The target is a DUF1858 domain-containing protein from Bacillaceae.

Target sequence: MGRGTVDLAKTVLELCEEHEDFKDTMHVIGFEQITKPGMLQSMGRIMTIPKGCRAKGRDLGDVIRQLEEMGYDVVETPKTGGEQR

Starting antibody Fv, with its heavy chain (HC) and light chain (LC) each numbered sequentially: VH: EVQLVQSGAEVKKPGSSVKVSCKASGGTSDYSADSWVRQAPGQGLEWMGVIVAMLGFTNYAQKFQGRVTITADESTSTAYMELSSLRSEDTAVYYCARTVYPISGHIETYWGQGTLVTVSS VL: NFMLTQPHSVSESPGKTVTISCTRSSGSIGSDYVQWYQQRPGSAPTTVIYENNKRPSGVPDRFSGSIDSSSNSASLTISGLKTEDEADYYCQSFDTPSLKDVFGGGTKLTVL

The predicted pose of the binder on its target:
Amino acid sequence: MGRGTVDLAKTVLELCEEHEDFKDTMHVIGFEQITKPGMLQSMGRIMTIPKGCRAKGRDLGDVIRQLEEMGYDVVETPKTGGEQR
Amino acid sequence: EVQLVQSGAEVKKPGSSVKVSCKASGGTSDYSADSWVRQAPGQGLEWMGVIVAMLGFTNYAQKFQGRVTITADESTSTAYMELSSLRSEDTAVYYCARTVYPISGHIETYWGQGTLVTVSS
Amino acid sequence: NFMLTQPHSVSESPGKTVTISCTRSSGSIGSDYVQWYQQRPGSAPTTVIYENNKRPSGVPDRFSGSIDSSSNSASLTISGLKTEDEADYYCQSFDTPSLKDVFGGGTKLTVL
């Protein structure tokens, strides 16, 4: 039974709005700071899981694996800006 | 406590570019966002754009898209705003504003002293 | 995108209370934190309220902020008005869909 879809292109704020327990999920995968009071409504608007991985030196593949082990389907919707012609 | 010091006033000709610097002191390893806001004589505050250097993020107001470039040098705690193709209506005081997102404590915004840029023919 | 609308000017006597409104045009006022800035003539803006209703260190407690979902607005309230409070006041919020800061047009407070 899946816990829903995590789209890596979405912001942490958007993911927390889509999944009721996603603050706990972020804590489990090692991103506790972003869930603190005020941070989610500010930096959570621009942070994505891949950006957070780069900022903190975490391996994105490991984080994806953790999310899948927790029961999420992980996707990343491509940003299209004329790259596909 | 964060203090922001901006580069000095500039007089520019139409068609040229200006690059204003904003050096922060008292900075931390916490996330921060550096915004640029201008104020033409007798007018209100006009947001130009933002950089969050740690997250590789920039965003510009549509009015300035293509003319403004905001950059940062994390090693010197300095943000920069460059505005090209200057016109007389770009005459304004240019402010940097830093919002600091600490691990503990309060989210606060600090303002630089402003940089007057005068564009005259 | 949304706009923040403030009255152009307000005035009140020393010792009295003034409230400056900041009305959001679309989406909920509660979706994004509201900040308030004070700007005295010839000076850079300074923060007097952040996160809707919190004061930075050094800002007197006669400054208070609130939001009201029924009118879709934020308010800055200044009690015990002093002549030094005469300034321009700006509200600011964040537009998540466009990833932009949004400023109100500013309000000139006159203390008569």

Every structure and binding outcome here is a computational prediction, not a measurement.

In CDR-H3, HC I103 only grazes target Q33 and K36. Does I to E at position 103 hurt or help binding? It is predicted to help, and this variant becomes the reference, the design on which further mutations are made and judged. HC E103 rests against target Q33 and forms a backbone hydrogen bond with K36. A polar residue probably suits these polar neighbours better than a hydrocarbon does.

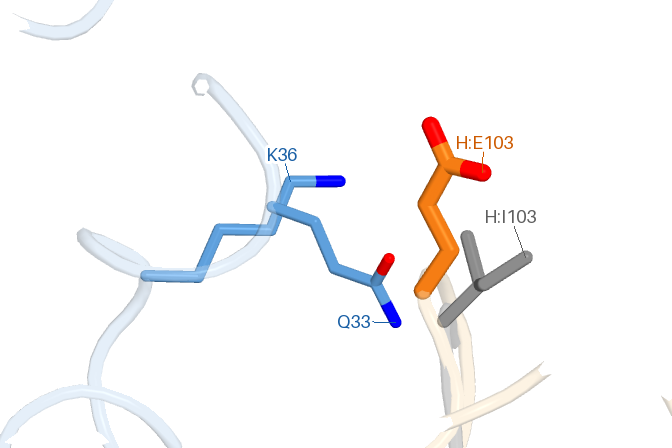
I to E at HC position 103, with the old side chain in gray, the new one in orange, and target Q33 and K36 in blue. Here and below, any dashes link polar atoms that lie close in one sampled model; the text follows the consensus of the predictions, so the two can differ.

HC E103 now engages target Q33 and K36, while HC I107 lies against target G38. If E to Q at position 103 and I to L at position 107 were the only differences from the reference, would binding stay the same? No, it is predicted to decrease. Neither new residue keeps a steady contact, and HC Y31 and Y101 let go of target Q33, which HC D30 now touches. Both mutations look conservative, yet together they seem to unsettle the loop.

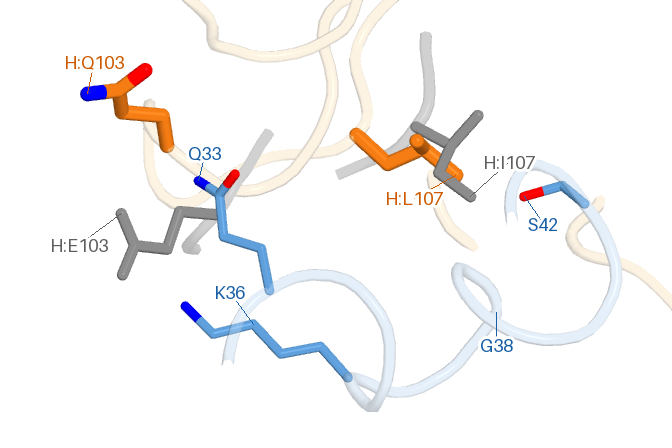
E to Q at HC position 103 and I to L at HC position 107, near target Q33, K36, G38 and S42.

In CDR-H2, HC F57 leans on target I46. What's the verdict on F to V at position 57? Unfavourable, with weaker predicted binding. The valine meets target R85 instead, and HC V52 also loses I46. Valine is probably too short to cover this hydrophobic spot as the ring does.

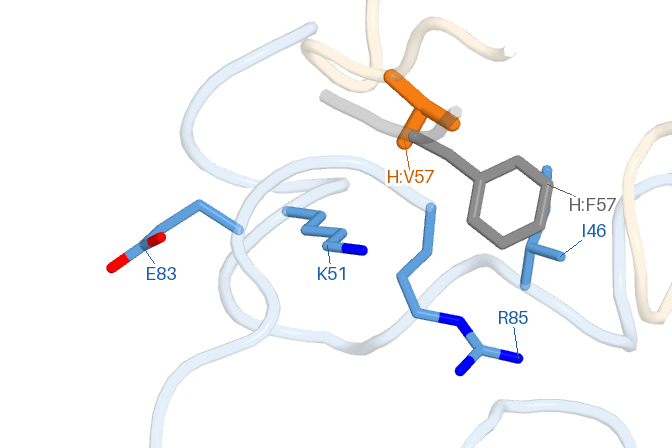
F to V at HC position 57, near target I46, K51, E83 and R85.

HC T58 brushes target E83, while HC Y101, in CDR-H3, lies across target M39, S42 and M43 and makes a backbone hydrogen bond to Q33. Is T to G at position 58 with Y to I at position 101 a gain or a loss? Seemingly a large loss in predicted binding. The variant cannot be placed reliably on the target, so there are no contacts to read, and the effects of the two mutations cannot be separated.

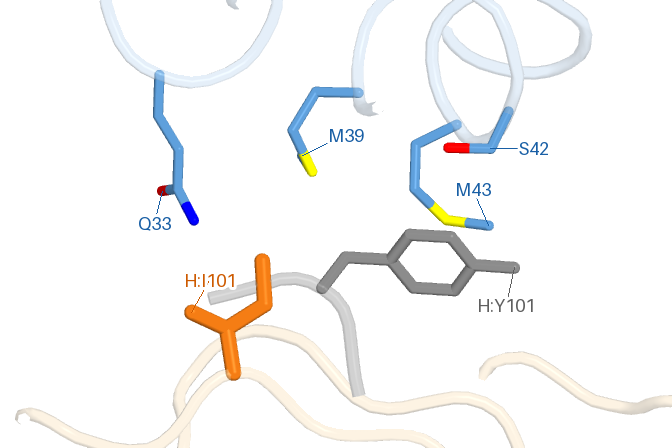
Y to I at HC position 101, laid onto the reference pose beside target Q33, M39, S42 and M43.

HC V52, in CDR-H2, nestles against target M43 and I46. Does V to L at position 52 make a stronger binder or a weaker one? A far weaker one is predicted, with no dependable pose. Leucine adds only one carbon and branches farther out, which suggests that this site is tight and that being hydrophobic is not enough.

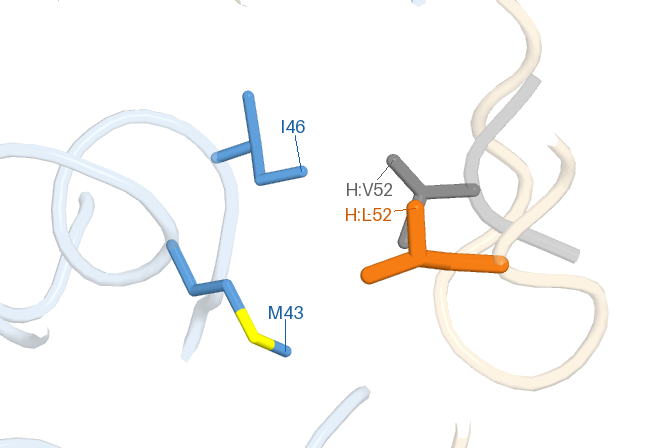
V to L at HC position 52, near target M43 and I46.

Return to HC Y101 and its contacts with target M39, S42 and M43. What does Y to R at position 101 do to the strength of the complex? It greatly weakens the modelled complex, and no convincing pose emerges. A flexible, charged side chain is probably a poor substitute for a ring among methionines.

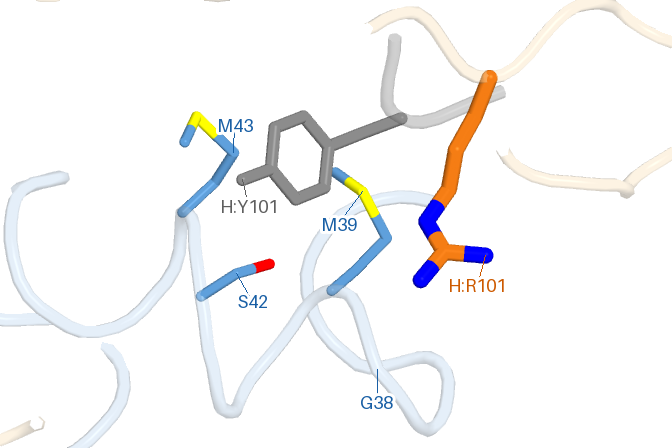
Y to R at HC position 101, laid onto the reference pose beside target G38, M39, S42 and M43.

Y to G at HC position 101 takes the side chain off that same patch altogether. Does it hurt or help? It hurts predicted binding, though less than arginine does. The glycine has no lasting contact, but HC D30 gains a salt bridge to target K56, HC Y31 reaches target M47, and HC L55 gains a backbone hydrogen bond to target K51. A gap may be easier to accommodate than a mismatched side chain.

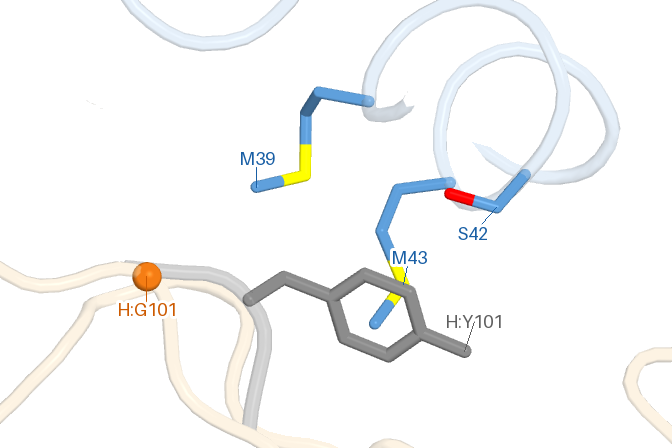
Y to G at HC position 101, near target M39, S42 and M43.

HC G56 skims target K51 and E83, and LC L99, in CDR-L3, contacts target I46. With G to D at HC position 56 and L to F at LC position 99, would binding stay the same? No, it is predicted to increase greatly, and both mutations join the reference. LC F99 spreads over target S42, M43 and I46, while HC D56 only grazes target K51, R54 and Q84. HC L55 and P102 gain backbone hydrogen bonds to target K51 and Q33 respectively, and HC Y31 trades target M43 for M47. The larger ring plausibly fills out the hydrophobic centre, and aspartate may suit its basic neighbours, but neither mutation is tested alone.

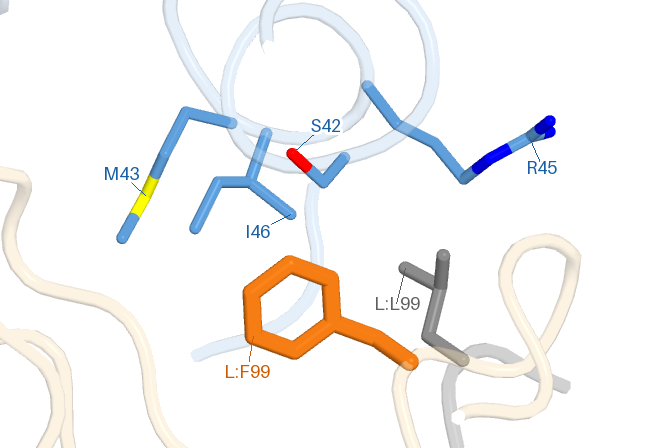
L to F at LC position 99, near target S42, M43, R45 and I46.

In CDR-H2, HC M54 sits on target A55, and HC F57 on target I46 and Q84. What's the verdict on M to T at position 54 with F to Y at position 57? Unfavourable: predicted binding weakens. The threonine hardly reaches A55, the tyrosine keeps I46 but not Q84, and LC T96 loses its backbone hydrogen bond to target R45. The shorter side chain, the added polarity or both could be responsible.

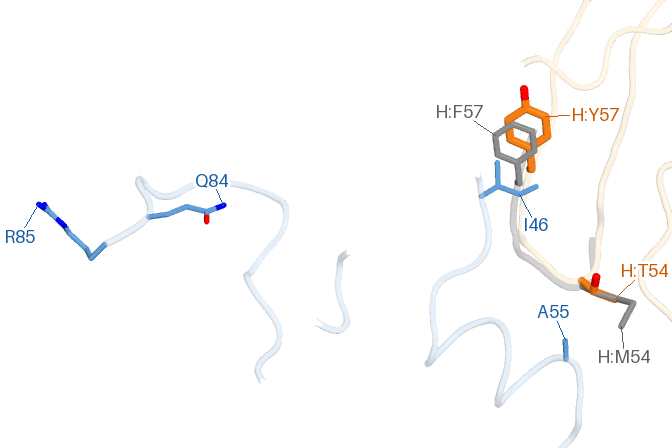
M to T at HC position 54 and F to Y at HC position 57, near target I46, A55, Q84 and R85.

HC D56 lies loosely by target K51, R54 and Q84, next to where HC F57 covers target I46. Would you call D to G at position 56 with F to S at position 57 a gain or a loss? The prediction points to a large loss. The glycine makes no stable contact, and the serine leaves I46 to hydrogen bond with K51. The backbone hydrogen bonds from HC L55 and P102 also disappear. The new polar contact apparently cannot make up for all that is given up.

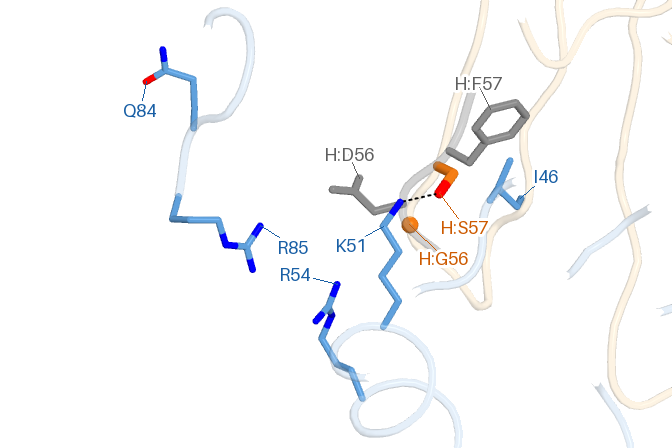
D to G at HC position 56 and F to S at HC position 57, near target I46, K51, R54 and Q84.

HC V52 touches target M43 and I46, while LC F94, in CDR-L3, just reaches target S42. Is the variant with V to F at HC position 52 and F to R at LC position 94 stronger or weaker than the reference? Much weaker, as modelled. HC F52 keeps M43 but loses I46, LC R94 finds no steady partner, and LC T96 loses its hydrogen bond to target R45. Crowding at position 52 would fit the leucine result, though the arginine may contribute.

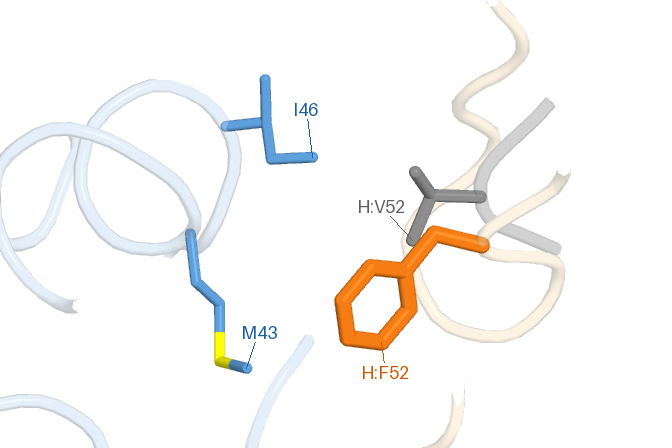
V to F at HC position 52, near target M43 and I46.

HC N59 brushes target R85, and HC P102 makes a backbone hydrogen bond to target Q33. What do N to H at position 59 and P to S at position 102 do to the complex? Nothing notable to its predicted strength, so the reference stays. The histidine makes no regular contact, and the serine preserves the bond, although HC E103 slips off Q33. A marginal contact and a backbone interaction probably depend little on the side chain.

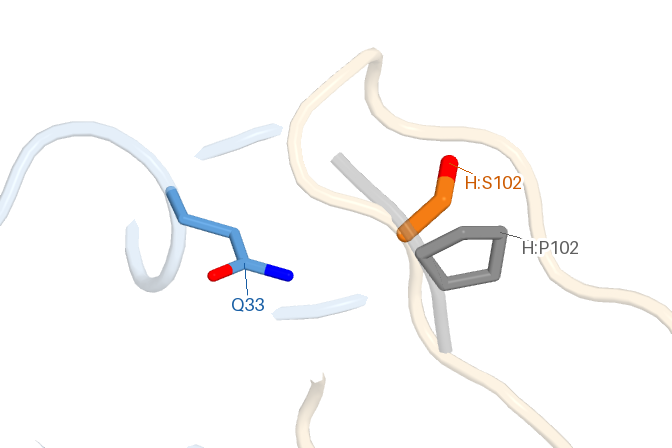
P to S at HC position 102, near target Q33.

HC D56 grazes target K51, R54 and Q84, and HC Y101 now covers target M39 and M43 while bonding to Q33. Do D to H at position 56 and Y to Q at position 101 hurt or help? They hurt predicted binding badly. The histidine has no firm contact, the glutamine keeps only M39, and HC P102 and E103 also lose Q33. This agrees with the other replacements of the tyrosine, although removing the aspartate's charge may add to the cost.

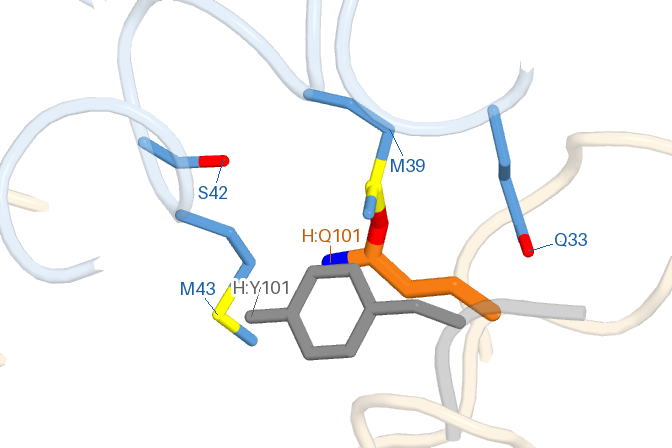
Y to Q at HC position 101, near target Q33, M39, S42 and M43.

In CDR-H1, HC Y31 spans target Q33, M39, M47 and K56, while LC P97 lightly touches target R45. With Y to S at HC position 31 and P to E at LC position 97, would binding stay the same? No, it is expected to fall sharply. The binder adopts a different pose, in which the serine touches only M39 and the glutamate has no consistent partner. The large ring may anchor the binder's orientation, though the proline could also help by shaping CDR-L3.

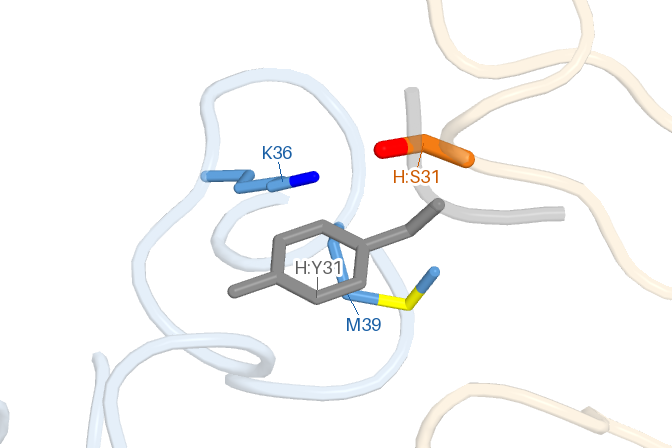
Y to S at HC position 31, with the reference laid onto the variant's pose beside target K36 and M39.

Consider HC F57 again, against target I46 and Q84. What's the verdict on F to T at position 57? Unfavourable, with weaker computed binding. The threonine still touches I46 but not Q84, and HC P102 loses its hydrogen bond to target Q33. As with valine, a small branched side chain seems unable to replace the ring's broad surface.

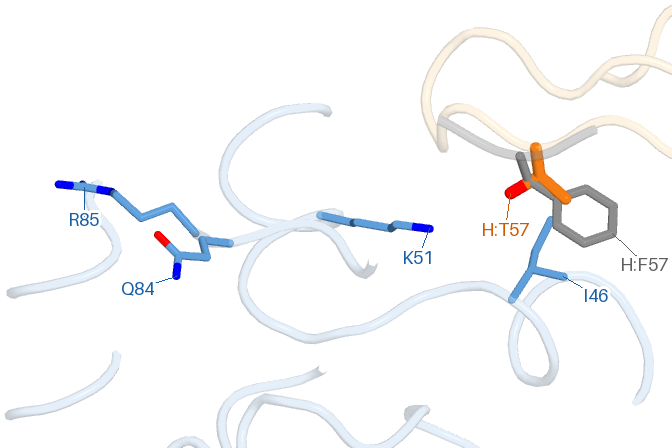
F to T at HC position 57, near target I46, K51, Q84 and R85.

HC S32 and A33, in CDR-H1, both sit at the fringe of target M43. Is S to Y at position 32 with A to M at position 33 a gain or a loss? Seemingly a gain in predicted binding, and both mutations are carried forward. HC M33 settles against target M43, HC Y32 still only brushes it, and LC T96 picks up target S42. The contacts suggest that the longer methionine reaches hydrophobic surface that alanine cannot, but the two mutations are only tested together.

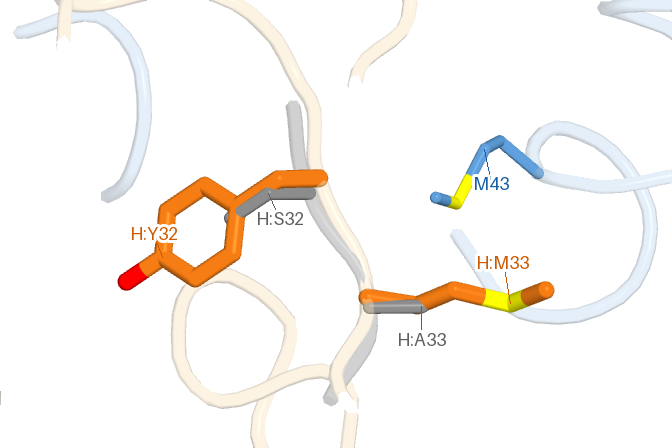
S to Y at HC position 32 and A to M at HC position 33, near target M43.

HC L55, in CDR-H2, lies among target I46, M47 and K51, with a backbone hydrogen bond to K51. Does L to Y at position 55 give a stronger binder or a weaker one? A weaker one is predicted. The tyrosine keeps those contacts and adds target M43, but HC Y31 loses M47. The two rings may compete for space, so touching more of the target need not mean fitting it better.

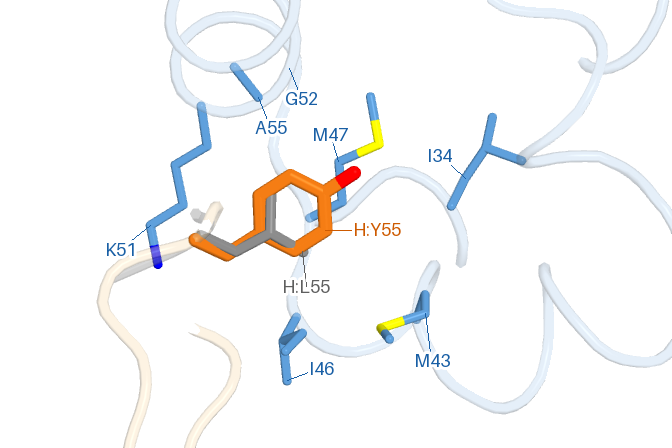
L to Y at HC position 55, near target M43, I46, M47 and K51.

HC Y31 contacts target Q33, M39, M47 and K56, and HC T58 rests on target R85 and hydrogen bonds to its backbone. What do Y to M at position 31 and T to Q at position 58 do to the complex? They are predicted to weaken it. The methionine retains only M39 and the glutamine loses hold of R85. A new salt bridge from HC E103 to target K56 apparently does not offset these losses.

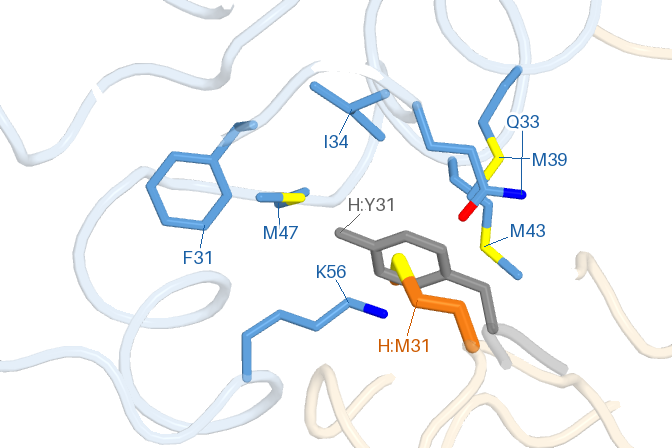
Y to M at HC position 31, near target Q33, M39, M47 and K56.

The best design overall carries S to Y at HC position 32, A to M at HC position 33, G to D at HC position 56, I to E at HC position 103 and L to F at LC position 99. Its interface is modelled with confidence, and it is predicted to bind far better than the start.

Final sequence: VH: EVQLVQSGAEVKKPGSSVKVSCKASGGTSDYYMDSWVRQAPGQGLEWMGVIVAMLDFTNYAQKFQGRVTITADESTSTAYMELSSLRSEDTAVYYCARTVYPESGHIETYWGQGTLVTVSS VL: NFMLTQPHSVSESPGKTVTISCTRSSGSIGSDYVQWYQQRPGSAPTTVIYENNKRPSGVPDRFSGSIDSSSNSASLTISGLKTEDEADYYCQSFDTPSFKDVFGGGTKLTVL

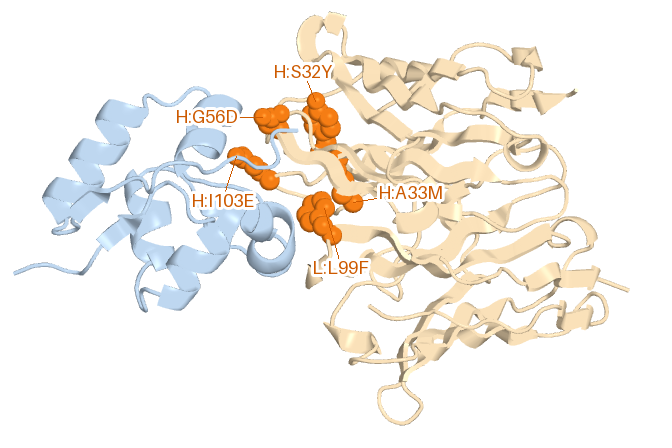
The final complex, with the target in pale blue, the binder in pale orange, and the side chains that differ from the start as orange spheres.

The predictions favour a binder that covers the target's hydrophobic patch of M39, M43, I46 and M47 with closely fitting side chains. Aromatic residues carry much of this interface: tyrosine at HC positions 31 and 101, and phenylalanine at HC position 57 and LC position 99. Alongside them, the preferred residues are a compact valine at HC position 52, leucine at HC position 55 and, on the evidence of paired mutations, methionine at HC positions 33 and 54.

Around the patch, the predictions favour glutamate at HC position 103, possibly aspartate at HC position 56, and loops that keep their backbone hydrogen bonds to target Q33, K36, R45 and K51. HC positions 59 and 102 appear more tolerant. The mutations to avoid are those that replace the central rings with small, polar or charged side chains, or add bulk at HC positions 52 and 55.